A minibinder against a DUF2249 protein from Gordonia

The starting design is a helical minibinder of 77 residues that rests its first two helices against a DUF2249 domain-containing protein from Gordonia. Every structure and binding outcome described here comes from computation rather than experiment.

The target sequence, possibly one domain of the protein, is: MADIELDVREIPKPQRHPKIFGIFDDLSVGEALILVNDHDPIPLHGQFEDVRAGAYSWEYLVREPRDYRIRIGKTADVEPASPDAPAATHNPATAPESAQQLLGDN

The starting binder is: MSEKEKEEIKQILFEQVIANYEDYFGMGSERELENAIERIVLYHIKNFKFKVSKRDLREIIRDVIRMVKAELKRLAQ

A model of the two together, with the target as the first chain:
């Protein structure tokens, strides 16, 4: 099982989330997408918890200033839901408890 | 910590916060916005393992909040 690498730094922001979910939904269980980005994609992580809860894993492979590599694995088959455009409802200031999980209890 | 290191940390944190700027346009109040920025700044300081004194931390949070608010005003024009 080879992981698929996607560098989103070259992708216009409105197209990033649809492309990421498109690749993820085409994965088989046990496969993964390696996301390459220059910042922590906090809203994306919240979207995964909203629309793919229980079916994905999230592992930081590299977590450095301006250098992020995240393994997003498919851990179960679920009927894909269409992710909305970047959603303000998943930010740390207004987000429900799922965003709090992403930021930890500090 | 040198002033040069402190300014570099501020820039790194500013970039991480502003990269998700769309999430802030739904904030109801200035206080809620500032609290959100502070939480995000602390999150990154922890994850990058920056070692900062309490005094430097207060300065960094204050200055990053100011930098983000200024940029949000510019982006909203």
């Amino acid at each position: 099982m080879a992981d698929i690498e996607l560098d989103v730094r070259e992708i216009p922001k409105p197209q990033r989330h649809p492309k990421i979910f498109g690749i993820f939904d085409d994965l088989s269980v046990g496969e993964a997408l390696i996301l390459v980005n220059d910042h922590d994609p906090i809203p994306l992580h919240g979207q995964f918890e909203d629309v793919r809860a229980g079916a994905y894993s999230w592992e930081y492979l590299v977590r450095e200033p301006r250098d992020y590599r995240i393994r997003i694995g498919k851990t179960a088959d679920v009927e894909p839901a269409s992710p909305d455009a970047p959603a303000a409802t998943h930010n740390p200031a207004t987000a429900p408890e799922s965003a709090q999980q992403l930021l930890g209890d500090n | 910590m040198s002033e040069k290191e402190k300014e570099e940390i501020k820039q790194i944190l500013f970039e991480q916060v502003i990269a998700n700027y769309e999430d802030y346009f739904g904030m109801g109040s200035e206080r809620e916005l500032e609290n959100a920025i502070e939480r995000i700044v602390l999150y990154h300081i922890k994850n990058f393992k920056f070692k900062v004194s309490k005094r430097d931390l207060r300065e960094i949070i204050r200055d990053v909040i100011r930098m983000v608010k200024a940029e949000l005003k510019r982006l909203a024009q």

On the binder's first helix, Ile12 lies against target Pro65, and Glu15 forms a salt bridge with target Arg66. Binder Gln16, Ala19, Asn20 and Asp23 follow the target segment from Asp38 to Pro43. The second helix brings Tyr43, Asn47 and Phe48 to the surface around target Arg63. Each step makes substitutions in the best binder so far, called the parent.

The first step combines Met27Tyr, Arg39Tyr, Tyr43Ile and Phe48Val. In the parent, Met27 has no steady contact and Arg39 grazes target Pro92. Tyr43 hydrogen-bonds to target Asp40, Tyr60 and Arg63, while Phe48 rests on target Glu64, Pro65 and Tyr68. This variant is predicted to underperform the parent by a wide margin. It cannot be placed reliably on the target, plausibly because the smaller aliphatic side chains replace neither the tyrosine's hydrogen bonds nor the rings' broad surfaces, although no substitution is tested separately.

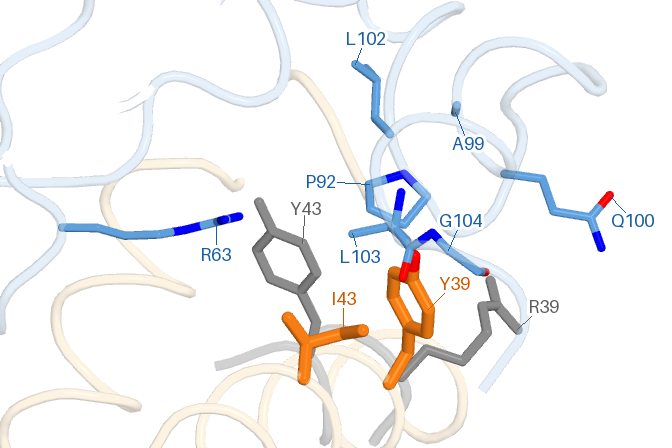
Tyr43Ile and Arg39Tyr are laid onto the parent's pose near target Arg63 and Pro92, with old side chains gray, new ones orange and target residues blue. Only one of the repeated predictions is pictured each time, with dashes for its possible hydrogen bonds; only those that persist from model to model count as bonds in the text.

Next, Gln16Glu replaces an amide that hydrogen-bonds to the target backbone at Asp38 and Asp40 and lies against target His39. Predicted affinity increases greatly, and the variant becomes the parent. Glu16 gives up the Asp38 bond, keeps the other contacts, and both touches and hydrogen-bonds to target Tyr68. Binder His44 now lies against target Asp40 in place of Tyr43, and binder Asp23 leaves target Pro43. The carboxylate, a strong acceptor for a tyrosine hydroxyl, probably helps by tying two target segments to one side chain.

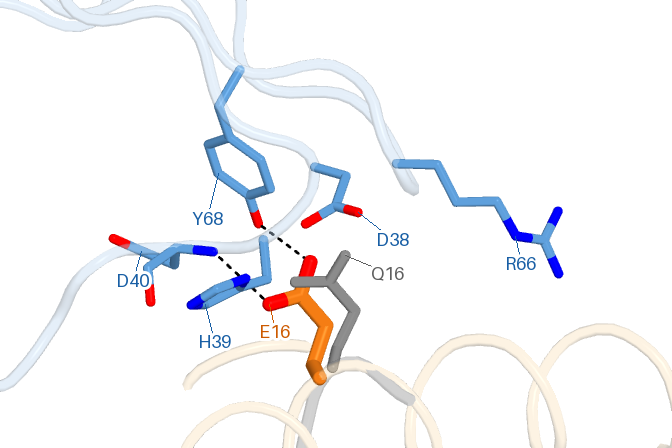
Gln16Glu is shown with target Asp38, His39, Asp40 and Tyr68.

Gln11Glu, Ile12Val, Glu38Gln and Ile40Pro come together. Binder Gln11 brushes target Arg66, Ile12 and Ile40 meet target Pro65 and Ala93 respectively, and Glu38 has no regular partner on the target. The modelled complex binds far less tightly than the parent's, and its geometry is uncertain. Proline lacks the backbone hydrogen that a helix needs and may distort the second helix, though the other changes could contribute.

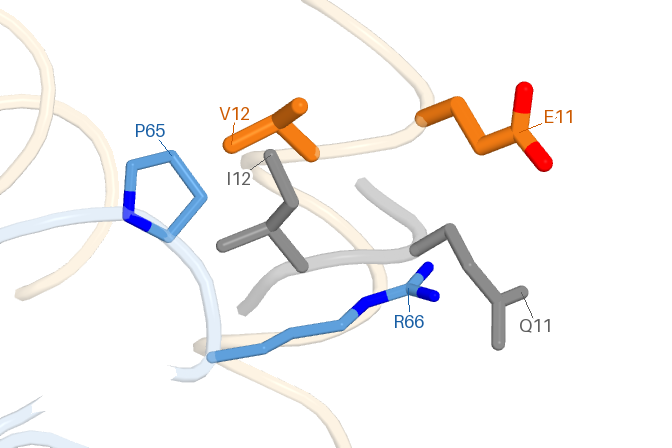
Ile12Val and Gln11Glu appear beside target Pro65 and Arg66.

Gln11Trp alone alters the first-helix glutamine that brushes target Arg66. It leaves the binder's predicted hold looser. Tryptophan makes the same marginal contact, so its large ring appears to find nothing to cover, but the contacts do not explain the loss.

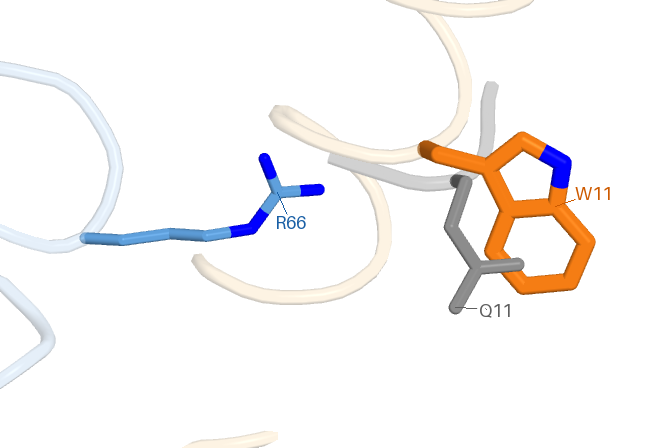
Gln11Trp is drawn with target Arg66.

Lys46Arg changes a second-helix residue with no lasting target contact. Set against the parent, the variant is computed to be a roughly equivalent binder, and it is not kept. Arginine also stays free of the target, and preserving the charge at such a site presumably changes little.

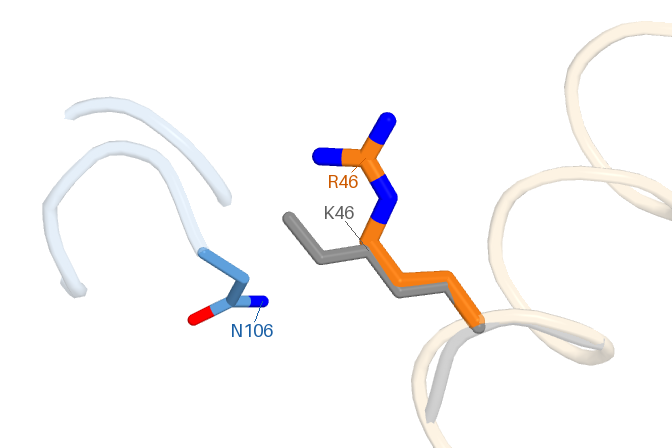
Lys46Arg is shown with target Asn106, the old binder laid onto the new pose.

The next step pairs Lys46Arg, at that same free position, with Ile40Gln, whose isoleucine rests on target Ala93. What the pair does is sharply reduce predicted binding, leaving no dependable arrangement of the complex. Since Lys46Arg alone is about neutral, suspicion falls on putting a polar amide at a nonpolar contact.

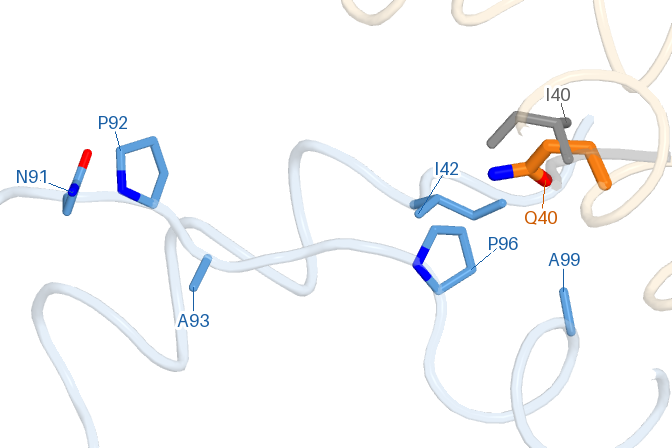
Ile40Gln appears among target Ile42, Pro92 and Ala93.

Ala19Gln, Glu38Leu, Arg39Val and Asn47Glu follow. Binder Ala19 touches target His39 and bonds through its backbone to target Lys13. On the second helix, Glu38 is unengaged, Arg39 skims target Ala93, and Asn47 leans on target Arg63. The binder carrying all four is predicted to fall far short of the parent, with no settled position. Glutamine may be too bulky for the alanine's site, but its effect cannot be separated from the rest.

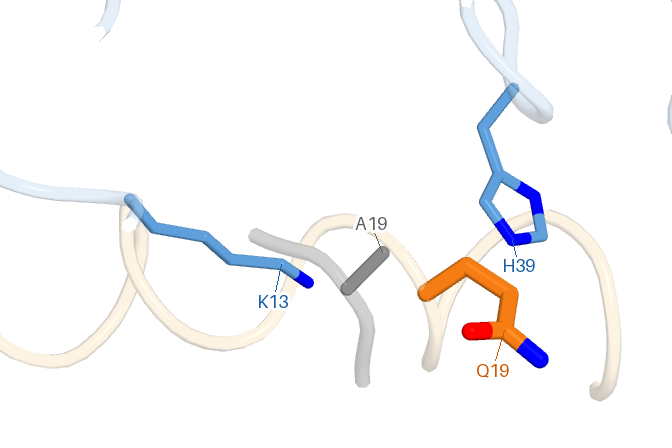
Ala19Gln is shown with target Lys13 and His39.

Ile12Phe changes only the first-helix side chain lying on target Pro65. Computed affinity decreases steeply, and no trustworthy placement emerges. Both residues are hydrophobic, so size and shape are the likely issue: a rigid ring may not fit where the branched isoleucine does.

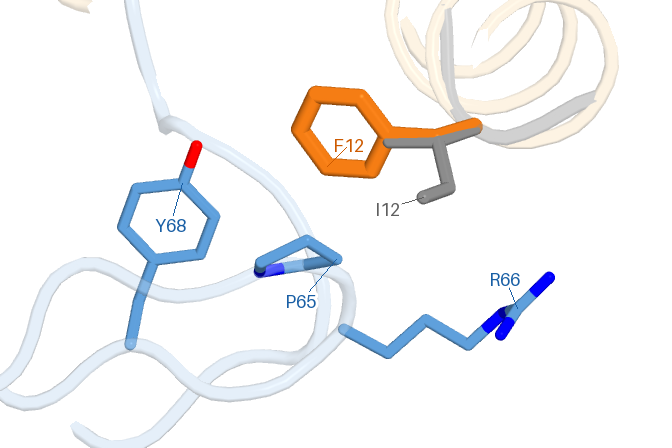
Ile12Phe is laid onto the parent's pose beside target Pro65, Arg66 and Tyr68.

Another step joins Glu16Asp, Ala36Ser, Ile40Gln and His44Gln. Binder Glu16 engages target His39, Asp40 and Tyr68, Ile40 meets target Ala93, His44 meets target Asp40, and Ala36 has no steady partner. The complex is expected to bind much less tightly, and its contacts cannot be assigned. Aspartate may be too short to span the glutamate's partners, although Ile40Gln, already suspect, could account for the result.

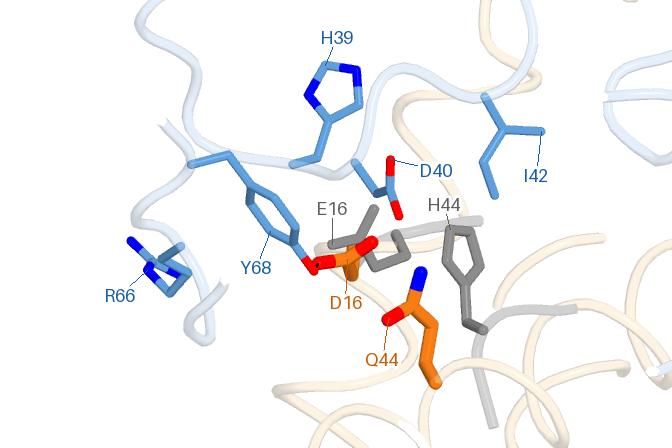
Glu16Asp and His44Gln appear with target His39, Asp40 and Tyr68.

Ile12Glu and Ala19Val alter the first helix where it touches target Pro65 and His39, respectively. They leave the predicted hold far looser and the binder's position unresolved. A charge against the nonpolar proline, crowding by valine, or both may be responsible.

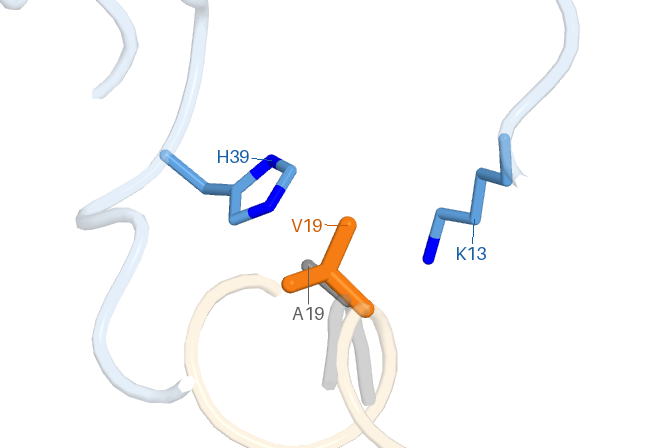
Ala19Val is laid onto the parent's pose near target Lys13 and His39.

Arg39His comes with Leu57Phe. The arginine skims target Ala93, and the leucine, on the third helix, contacts target Leu103. Set against the parent, this variant is a weaker predicted binder. It shifts so that His39 grazes target Ala99 and Leu103, binder Tyr43 reaches target Leu102, and Phe57 has no stable contact. Losing the leucine's packing may outweigh these additions, though neither substitution is isolated.

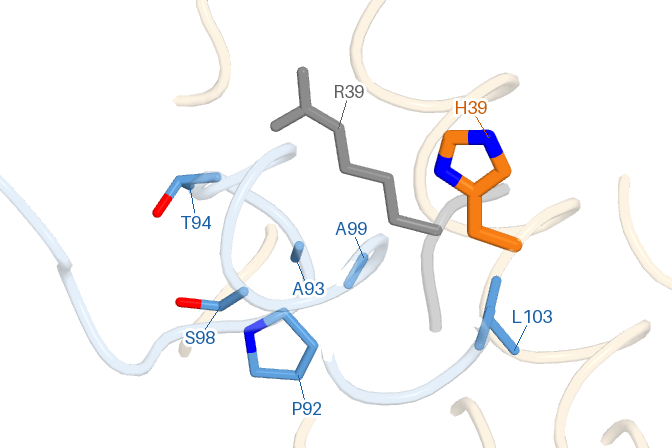
Arg39His is drawn with target Ala93, Ala99 and Leu103.

Glu16Gln and Tyr21Ile replace the glutamate bonded to target Tyr68 and a first-helix tyrosine that just reaches target Lys13. Their effect is to cut computed binding heavily. Gln16 recovers its bond to the target's Asp38 backbone but loses Tyr68, and binder Tyr43 again replaces His44 against target Asp40. This mirrors the second step, suggesting that the reversal explains much of the loss.

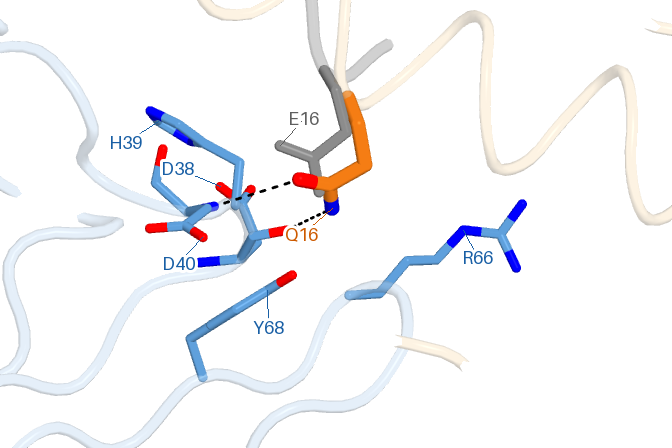
Glu16Gln is shown with target Asp38, Asp40 and Tyr68.

Ile40Gln now appears alone, at the second helix's contact with target Ala93. The variant is predicted to underperform the parent severely and cannot be positioned with confidence. This substitution therefore suffices for a large loss, probably because the site needs a nonpolar surface.

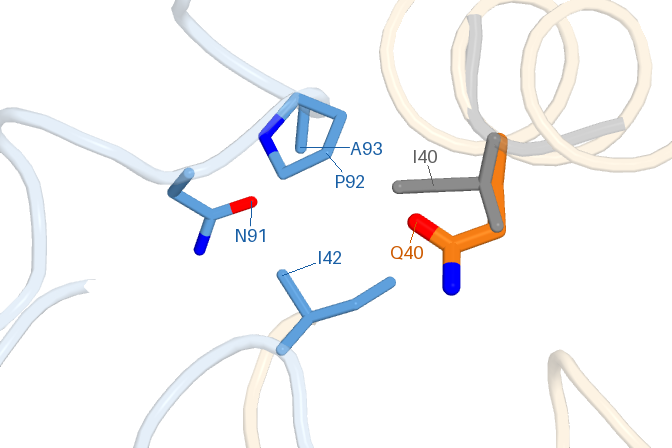
Ile40Gln is laid onto the parent's pose near target Ile42, Pro92 and Ala93.

Phe25Pro, Gly28Leu, Lys46Arg and Phe50Trp change three loop positions and one helical position, none in steady contact with the target. Predicted affinity increases, and all four join Glu16 in a new parent. The binder shifts, with Trp50 settling on target Pro65 and Pro25 brushing target Ala88, while Leu28 and Arg46 remain unengaged. Binder Asn20 gains a hydrogen bond to target His39, and binder Asp23 and Tyr24 meet target Pro43. An indole against proline and a reshaped loop could both help, but credit belongs to the set.

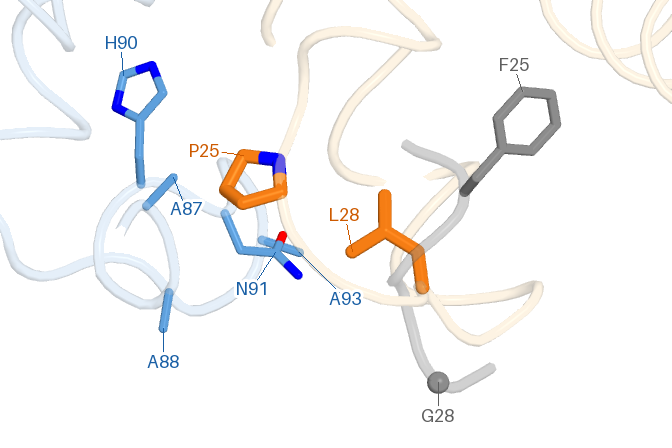
Phe25Pro and Gly28Leu appear near target Ala88, Asn91 and Ala93, the old binder laid onto the new pose.

His44Tyr replaces the second-helix histidine lying against target Asp40. The modelled complex binds far less tightly than its parent and has no reliable geometry. The longer phenol may crowd the site, and it cannot offer the aspartate a positive charge as histidine sometimes can.

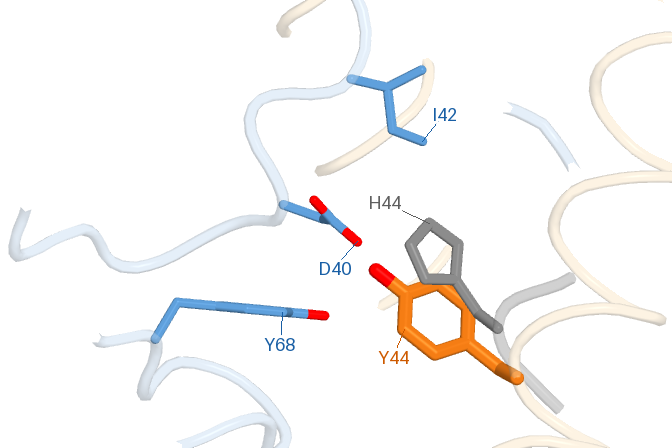
His44Tyr is laid onto the parent's pose beside target Asp40, Ile42 and Tyr68.

Gly26Val and Leu42Thr change a loop residue and a second-helix residue, neither with a persistent target contact. Together they leave the predicted hold tighter, and both are kept. Val26 nestles against target Asn91 and Thr94, while Thr42 stays unengaged. As the binder shifts, its Glu22 reaches target Lys13, and its Asp23 trades target Pro43 for a salt bridge to Lys13 and a hydrogen bond to target His39, which binder Asn20 relinquishes. The valine's added surface and the new charge pair are plausible causes, though Thr42 may act indirectly.

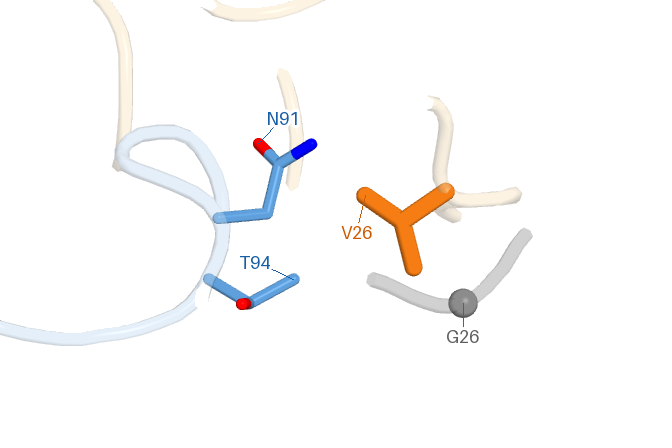
Gly26Val is shown with target Asn91 and Thr94.

This variant is the best overall, with a confidently modelled interface and far stronger predicted binding than the start. It carries Gln16Glu, Phe25Pro, Gly26Val, Gly28Leu, Leu42Thr, Lys46Arg and Phe50Trp.

Its sequence is: MSEKEKEEIKQILFEEVIANYEDYPVMLSERELENAIERIVTYHIRNFKWKVSKRDLREIIRDVIRMVKAELKRLAQ

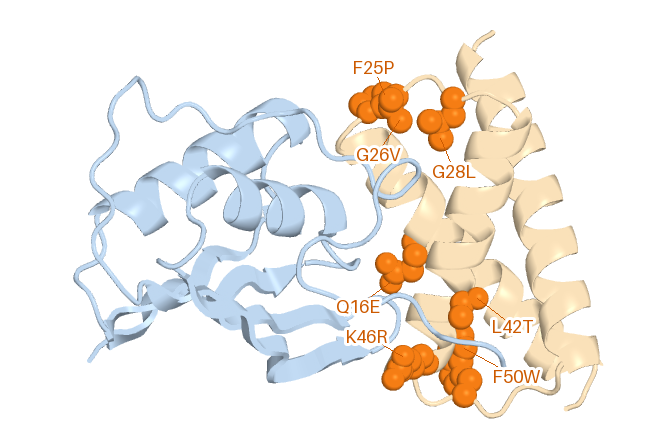
The whole final complex shows the target in pale blue and the binder in pale orange, with side chains that differ from the start as orange spheres.

Against this target, the predictions favor a first helix with glutamate at position 16, linking the target's Asp40 backbone to its Tyr68, and isoleucine at 12 against target Pro65. Acidic binder residues at 15 and 23 pair with target Arg66 and Lys13, and a small Ala19 fits beside target His39. On the second helix they favor nonpolar Ile40 by target Pro92 and Ala93, and His44 against target Asp40. Binder Tyr43 supplies hydrogen bonds and Phe48 an aromatic face, although these, like Ala19, are changed only in combinations. The favored binder loop lays Tyr24, Val26 and Leu28 along the target stretch from Ala88 to Thr94.

The predictions disfavor larger rings at binder positions 11, 12 and 44, and glutamine at 16 or 40. Most established contacts appear best left intact, with the predicted gains coming from one change of charge that preserves shape and from sets of substitutions at previously unengaged positions.